Minibinder mutations against a Tautonia response regulatory domain

The target was a response regulatory domain-containing protein from Tautonia.

Target sequence, possibly a single domain of the protein: MDRQLVVIHERRGSWAAQLRGRLHHRPVRWRETRGTEGLLDALGGSPCPILVLDVGPRAAEGLDRLVRASARAPSALILALDPEDRPEVRHLARPAGASMLWSGFAPPPDVAALVDRWIDVARLRASRAGRAALPGYEPDPSDDPLALLGP

Starting binder sequence: SEKFLEKFQKFQEELHKKFREKLEALAKKGNTSGVRPIYKKYREAEHAIIRKALHRLDNPDDDDSDEAVAAVFAAAIEIFIKELDDDDDD

Predicted complex (target, then binder):
């Protein structure tokens, strides 16, 4: 079964409800997590998962979960959400491993569109897992965790 | 404070710059097998400075001076650079 793993880490189910409904037509395997242990366990279910992570009310704890998630799944595509638009999250989310940070209000249709695109990127990453070490950095930034370090 | 986060940003940018320079050198040699190990070392260095930054954010009353925190950041970068130099013996 070629279902793409999408992990949603949040305190309430609002993002899960939005994304499942908007992406019901895609072959996705959804996992909802609330705690760190569950998050890391869920990420082990695919070499190239997609993670939507709400940083939560305590930035340091949310950023630590992001670091751990990135370490657990180095090829993951990770969207960090910070509706409070906090400076520590703005500075630390990408170094911690986020592929993208969405600060402030994140419109659900736009988040769903991003995840929709990322399903295709993640499938390509999975097919190229042995190529992740290619020199030059250049072939496809969305393809390779190293591309998430540039520009 | 935001001053601390800006210092973190500058150290992270320097670490990233050294990493990119090494990747470009590997690309010129056509060395694909060296990319993943260097990325792992880069992430280890980045995690070290991030964990110190998170500790400082959780413990704002800590008396660690900005200079002491900066020394931890600099040490992580120096370790990474040393590991890059060890790999130049190919």
């Amino acid at each position: 079964m070629d279902r793409q793993l999408v992990v949603i880490h949040e305190r309430r189910g609002s993002w899960a409800a939005q994304l499942r409904g908007r992406l019901h037509h895609r072959p996705v395997r959804w996992r909802e997590t609330r705690g760190t242990e569950g998050l890391l366990d869920a990420l082990g279910g695919s070499p190239c998962p997609i993670l939507v992570l709400d940083v939560g009310p305590r930035a340091a704890e949310g950023l630590d979960r992001l670091v751990r998630a990135s370490a657990r799944a180095p090829s993951a595509l990770i969207l960090a959400l910070d509706p409070e638009d906090r400076p520590e999250v703005r500075h630390l989310a990408r170094p911690a491993g986020a592929s993208m940070l969405w600060s402030g209000f994140a419109p659900p249709p736009d988040v769903a569109a991003l995840v929709d695109r990322w399903i295709d990127v993640a499938r390509l990453r999975a097919s190229r897992a042995g190529r992740a070490a290619l020199p030059g950095y250049e072939p496809d930034p969305s393809d390779d965790p190293l591309a998430l370090l540039g520009p | 404070s935001e001053k601390f986060l800006e210092k973190f940003q500058k150290f992270q940018e320097e670490l990233h710059k050294k990493f990119r320079e090494k990747l470009e050198a590997l690309a010129k040699k056509g060395n694909t097998s060296g990319v993943r190990p260097i990325y792992k070392k880069y992430r280890e260095a980045e995690h070290a400075i991030i964990r110190k930054a998170l500790h400082r954010l959780d413990n704002p009353d800590d008396d660690d001076s900005d200079e002491a925190v900066a020394a931890v950041f600099a040490a992580a970068i120096e370790i990474f650079i040393k590991e890059l130099d060890d790999d130049d013996d190919d």

All structures and effects on binding described here were computational predictions, not measurements.

1. For the binder's Arg20→Val variant, predicted affinity fell relative to the starting design, which remained the baseline. The mutation replaced a long, charged side chain on helix 1 with a short hydrophobic one. Neither version could be placed reliably on the target, so no contact explained the drop.

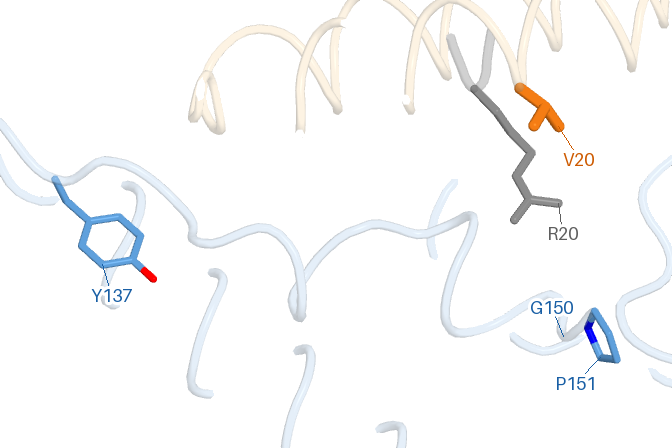
Arg20→Val, with the old side chain in gray, the new one in orange, and target residues Tyr137, Gly150 and Pro151 in blue. Each close-up shows one of several predicted models, with close polar atoms joined by dashes; the text goes by what most predictions agree on, which may be fewer bonds.

2. The binder with Gln9→Asp was expected to bind more avidly than the baseline. A previously uncertain placement became well defined, with Asp9 on helix 1 hydrogen bonding to the target's His91 and resting against it. A short polar side chain probably suited the histidine ring. This variant became the baseline.

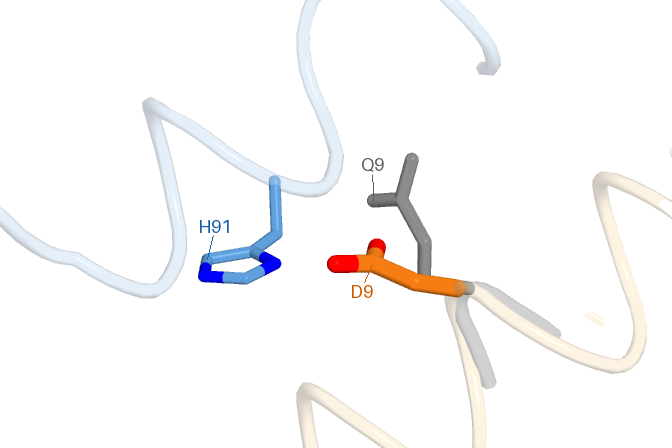
Gln9→Asp, shown with the target's His91.

3. With Asp9→Gly applied, predicted binding was reduced. Glycine had no side chain to offer the target's His91, and the binder no longer settled in a clear position. Its flexibility may also have weakened helix 1. Asp9 was kept.

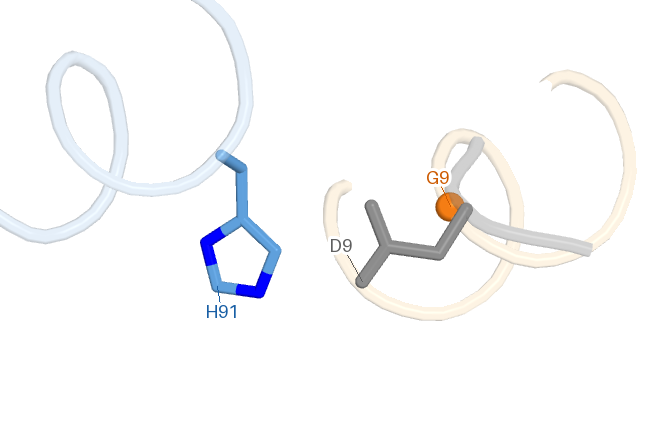
Asp9→Gly, shown with the target's His91.

4. The computed affinity of the Ile50→Val, Leu54→Phe and Leu57→Arg variant decreased sharply. In the baseline, these helix 2 residues all faced the target: Ile50 lay against its Pro95 and Ala96, Leu54 against Leu63 and Asp64, and Leu57 just reached Glu88 and Leu92. The variant had no dependable binding geometry and was dropped. Extra bulk at 54 or charge at 57 may have disturbed this largely hydrophobic patch, but neither was tested alone.

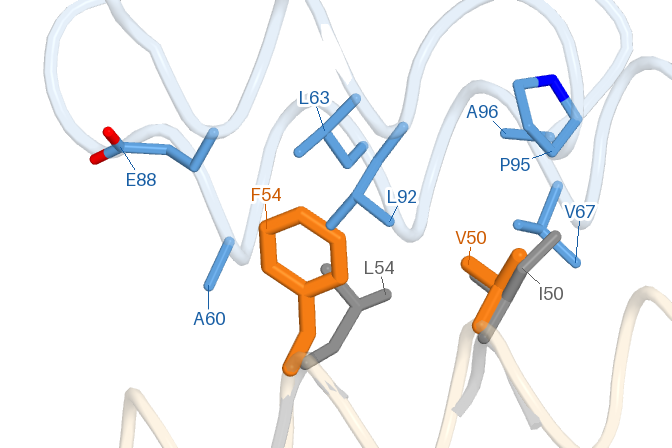
Leu54→Phe and Ile50→Val overlaid on the earlier design's pose, with target residues including Leu63, Val67, Leu92, Pro95 and Ala96.

5. Leu23→Val, Glu24→Arg and Glu46→Pro together amounted to a large predicted setback. Leu23 had contacted the target's Pro145 and Glu46 its Pro95, while Glu24 had no consistent partner. Afterwards the binder's placement was uncertain. A proline inside helix 2 was a plausible cause, since proline interrupts helical hydrogen bonding, though the other mutations could have contributed. The baseline stood.

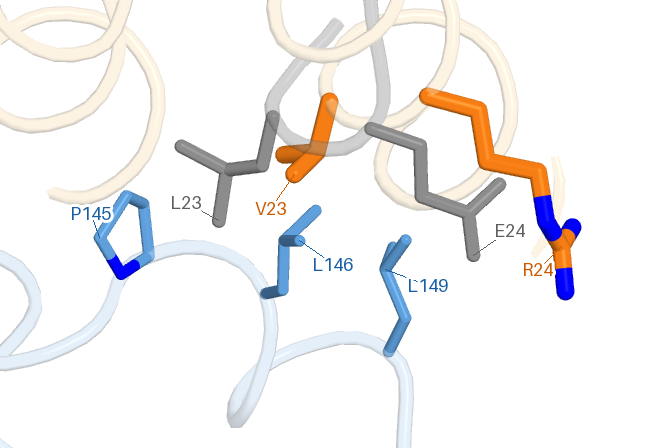
Leu23→Val and Glu24→Arg, with the target's Pro145, Leu146 and Leu149.

6. For the Ser1→Met and Glu46→Gln variant, predicted affinity rose above the baseline. Position 1 made no lasting target contact in either form, and Gln46 lay against the target's Pro95 as glutamate had. The binder shifted, and its Arg43 lost a hydrogen bond to the backbone of target Ala96. A neutral amide may have sat more comfortably than a charge beside the nonpolar proline, but the contacts did not clearly explain the gain. Both mutations were carried forward.

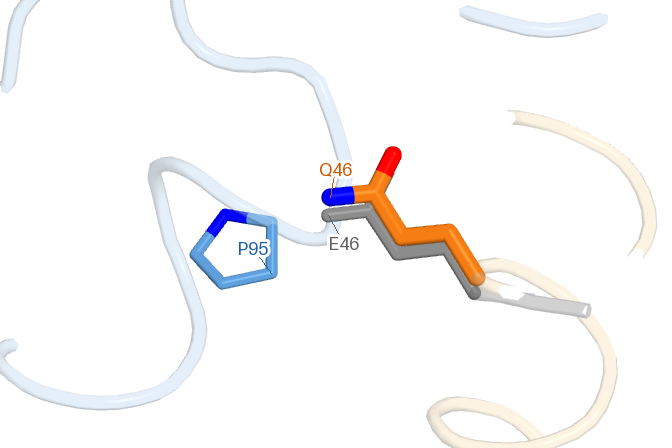
Glu46→Gln, shown with the target's Pro95.

7. The binder with His16→Tyr, Arg20→His and Leu57→Lys was expected to bind far less avidly than the baseline. His16 had rested on the target's Leu149 and hydrogen bonded to its backbone, and Arg20 had grazed the same residue. Neither replacement kept those contacts. Lys57 formed a salt bridge with target Glu88, and the binder moved, gaining contacts from Val35, Arg36 and His47 to the target's Leu148, Leu149 and Ala96, respectively. However, Leu5, Asp9 and Asp58 lost their packing against the target's Pro87, His91 and Ala60. The new interactions apparently did not make up for the losses, and the variant was set aside.

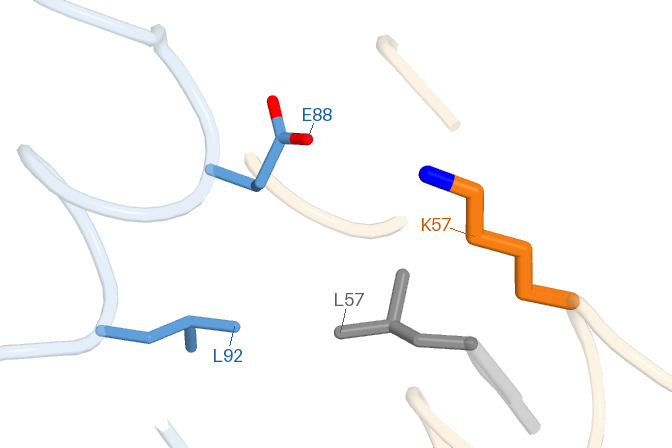
Leu57→Lys, with the target's Glu88 and Leu92.

8. With Ser33→Ala applied, modelled binding was roughly maintained. Neither side chain at this helix 2 position engaged the target. Elsewhere, binder Val35 gained packing against target Pro145 while binder His16 lost its packing against target Leu149, perhaps an even trade. The baseline kept Ser33.

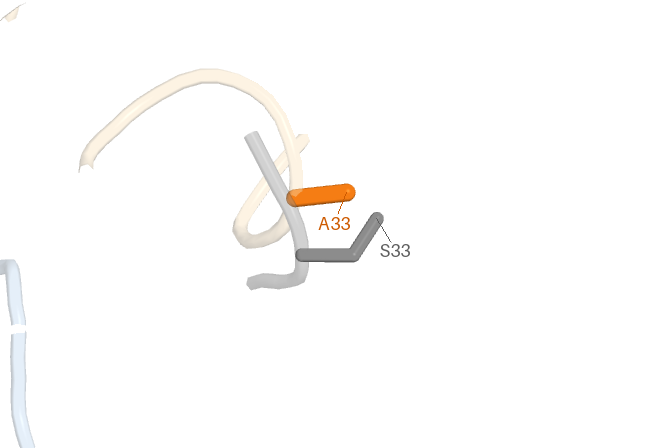
Ser33→Ala, with no target residue near enough to draw.

9. The predicted affinity of the Leu23→Phe, Ile50→Val and Leu57→Ile variant increased. Phe23, like leucine, only brushed the target's Pro145. As the binder repositioned, Val50 reached target Ala96 as well as Pro95, Ile57 turned a marginal contact with target Leu92 into packing, and binder His47 came against target Ala71. The reshaped aliphatic face may have seated helix 2 more closely, though no single mutation could be credited. Val50 had also appeared in step 4, suggesting that its companions there caused that loss. All three mutations entered the baseline.

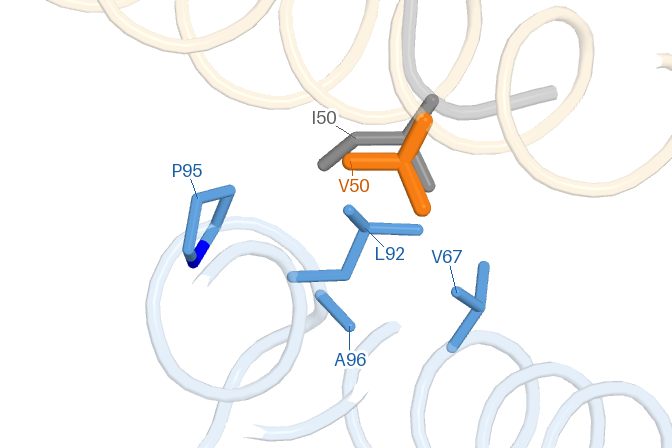
Ile50→Val, with the target's Val67, Leu92, Pro95 and Ala96.

10. Leu15→Gly with Glu78→Asp was a major setback in the predictions. Neither position, on helices 1 and 3 respectively, held a target contact before or after. Binder Leu54 and Ile57 lost their packing against target Leu92, as did Asp58 against target Ala60, although His47 gained contacts with target Ser70 and Ala96, and Ala53 with Leu92. The damage was probably indirect: both replacements favor helices less, and glycine may have left a gap in the binder's core. Neither was kept.

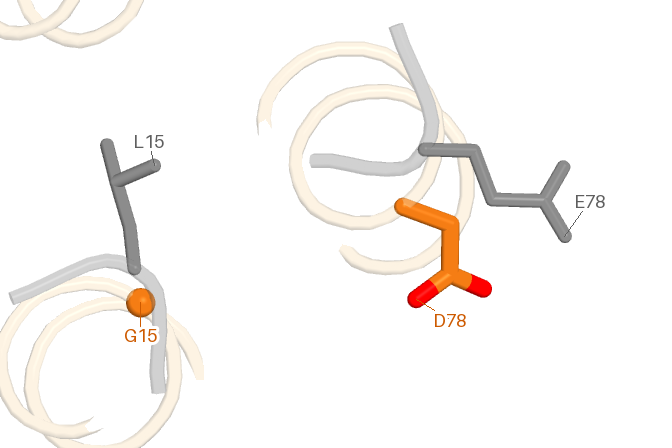
Leu15→Gly and Glu78→Asp, with no target residue within drawing range.

11. For the Arg36→Ile, Gln46→Ile and Ala53→Asp variant, predicted affinity fell far below the baseline. Arg36 had no regular partner, Gln46 had lain against target Pro95, and Ala53 had lightly touched target Leu92. The variant could not be positioned with confidence and was discarded. Placing a carboxylate beside that leucine may have been costly, but its effect could not be separated from the other two.

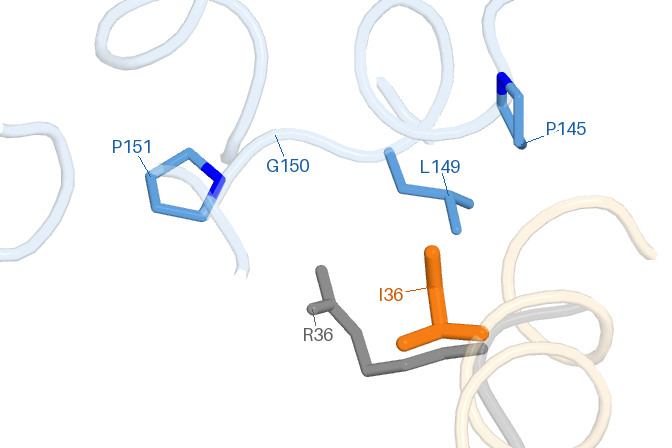
Arg36→Ile overlaid on the earlier design's pose, with the target's Pro145, Leu149, Gly150 and Pro151.

12. The binder with Phe4→Met and Asp58→Ala was expected to bind about as avidly as the baseline. Position 4 stayed out of steady contact, and the shorter Ala58 only skimmed target Ala60, where aspartate had packed. The binder shifted and its Phe8 gained contact with target His91, possibly compensating. The baseline was unchanged.

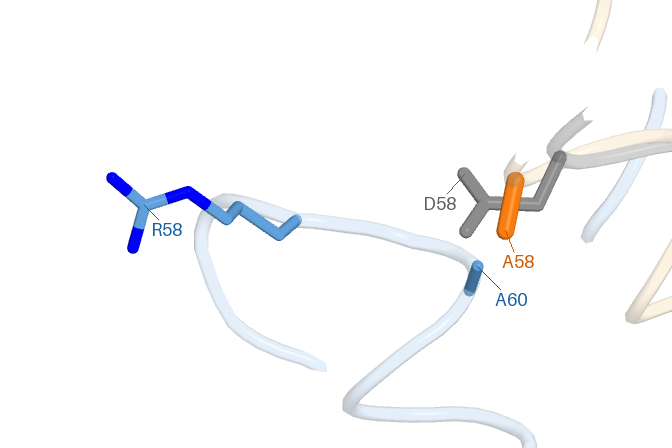
Binder Asp58→Ala, with the target's Arg58 and Ala60.

13. With Glu14→Ala, Thr32→Lys and Val35→Ala applied, predicted binding was essentially maintained. Position 14 had no stable target contact either way. Thr32 and Val35 had made faint contacts with the target's Leu134 and Tyr137, respectively, and losing these seemed to matter little. The mutations were not carried forward.

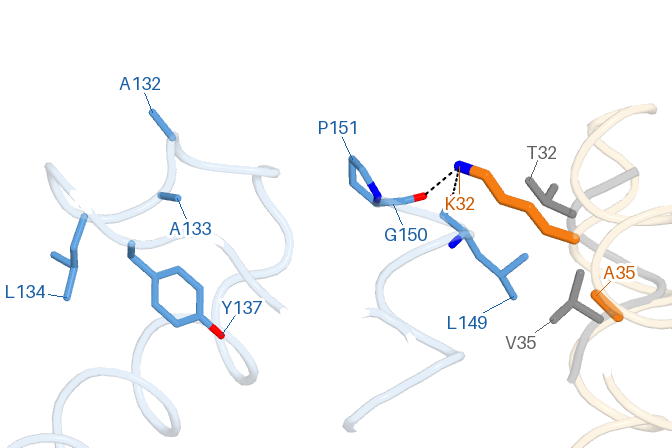
Thr32→Lys and Val35→Ala, with target residues including Leu134, Tyr137 and Leu149.

14. The computed affinity of the Leu5→Ile, Phe23→Leu and Tyr39→Gln variant decreased greatly. Leu5 had nestled against the target's Pro87, Glu88 and His91, whereas both aromatic residues had only grazed its Pro145. No reliable binding position remained. Isoleucine's different branching may have fitted poorly, or removing two rings may have loosened the binder's own packing. The baseline was retained.

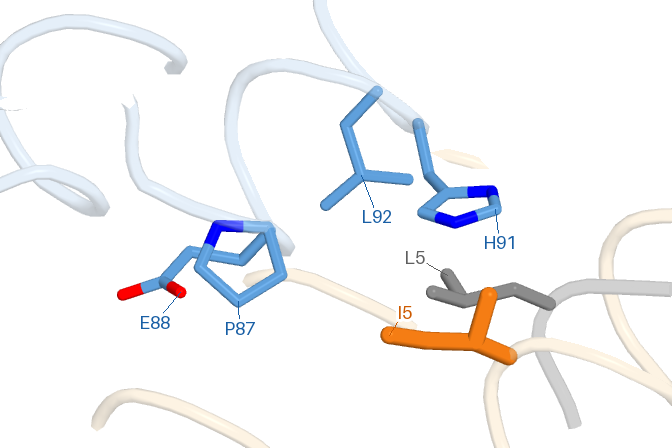
Leu5→Ile, with the target's Pro87, Glu88, His91 and Leu92.

15. Phe19→Asp, Phe23→Gln and Arg43→Phe added up to a severe predicted setback. Phe19 had rested against target Pro145, with Phe23 just touching it, and Arg43 had hydrogen bonded to the target's Ser70 and Pro95 backbone. The variant lacked a well-defined placement and was rejected. Polar replacements probably suited the proline less well, and phenylalanine could not supply arginine's hydrogen bonds, but their separate costs were unknown.

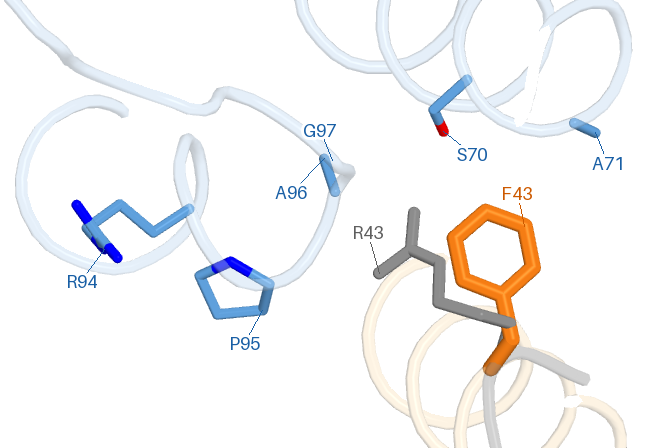
Arg43→Phe, with target residues including Ser70, Ala71, Pro95 and Ala96.

16. For the Glu24→Asn variant, predicted affinity stayed about level with the baseline. Neither residue made a persistent target contact, so the charge at this helix 1 position appeared unimportant. Glu24 remained.

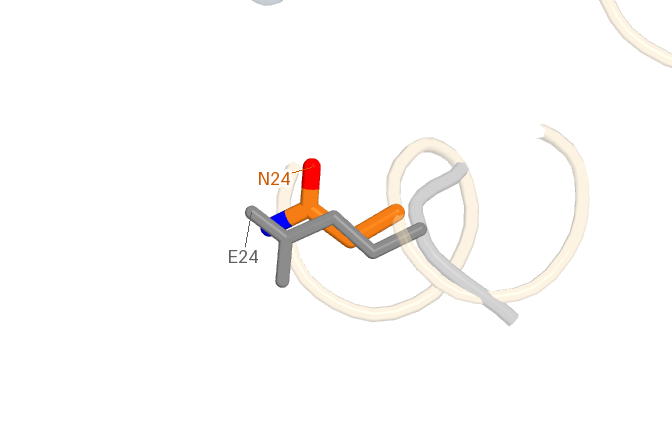
Glu24→Asn, with no target residue close enough to show.

17. The binder with Asp9→Thr and His47→Met was expected to bind about as avidly as the baseline. Thr9 kept the hydrogen bond to target His91 without the packing, while binder Leu5 gained a backbone hydrogen bond to that histidine and Phe8 came to rest against it. Met47 contacted target Ala96 in place of Val67 and Ala71. This suggested that a short hydrogen-bonding side chain mattered more than negative charge at position 9. Neither mutation was adopted.

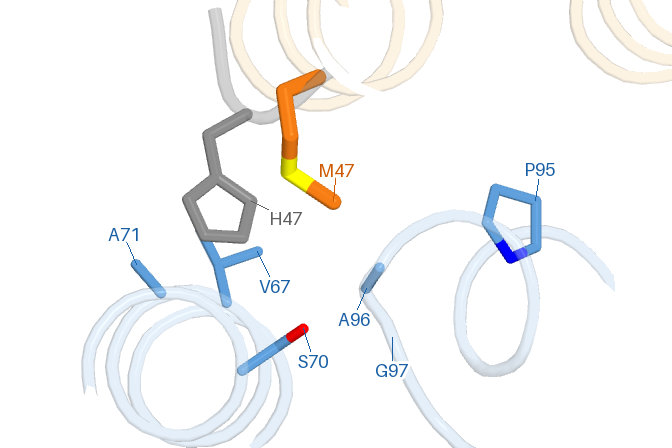
His47→Met, with target residues including Val67, Ala71 and Ala96.

The best design was the baseline from step 9, carrying Ser1→Met, Gln9→Asp, Leu23→Phe, Glu46→Gln, Ile50→Val and Leu57→Ile. It was predicted to bind far better than the starting design, with a confidently modelled interface.

Final binder sequence: MEKFLEKFDKFQEELHKKFREKFEALAKKGNTSGVRPIYKKYREAQHAIVRKALHRIDNPDDDDSDEAVAAVFAAAIEIFIKELDDDDDD

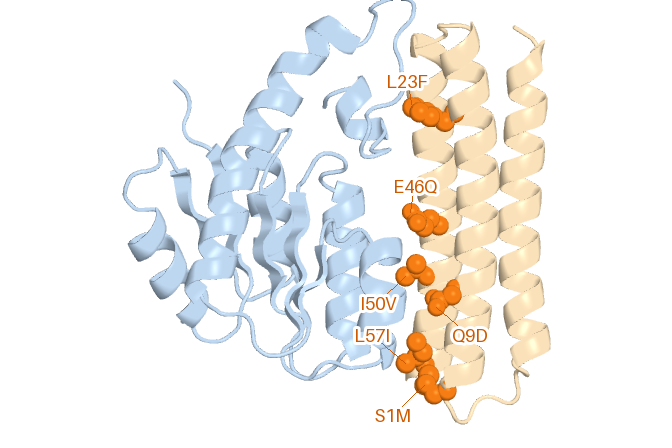
The final complex, with the target in pale blue, the binder in pale orange, and side chains that differ from the start as orange spheres.

On binder helix 1, the predictions favored a short polar residue at position 9, aspartate or possibly threonine, to hydrogen bond with the target's His91. Gln9→Asp was the only gain traced to a single mutation. The other contacts on this helix came mostly from hydrophobic side chains: Leu5 against target Pro87, Glu88 and His91, Phe8 against target Leu92 and Pro95, and Phe19 against target Pro145, with Gln12 also meeting Pro95.

On helix 2, they favored aliphatic Val50, Leu54 and Ile57 over the target patch around Leu63, Leu92, Pro95 and Ala96. Polar binder residues completed this face, with Arg43 hydrogen bonding to target Ser70 and the Pro95 backbone, and neutral Gln46 lying beside Pro95. Binder His47 and Asp58 also made contacts but appeared replaceable.

The predictions disfavored glycine at 9 and, in the starting design, valine at 20. Combined mutations gave less direct warnings against glycine or proline within the helices, added charge or bulk at 53, 54 and 57, and replacing Leu5, His16, Phe19 or Arg43.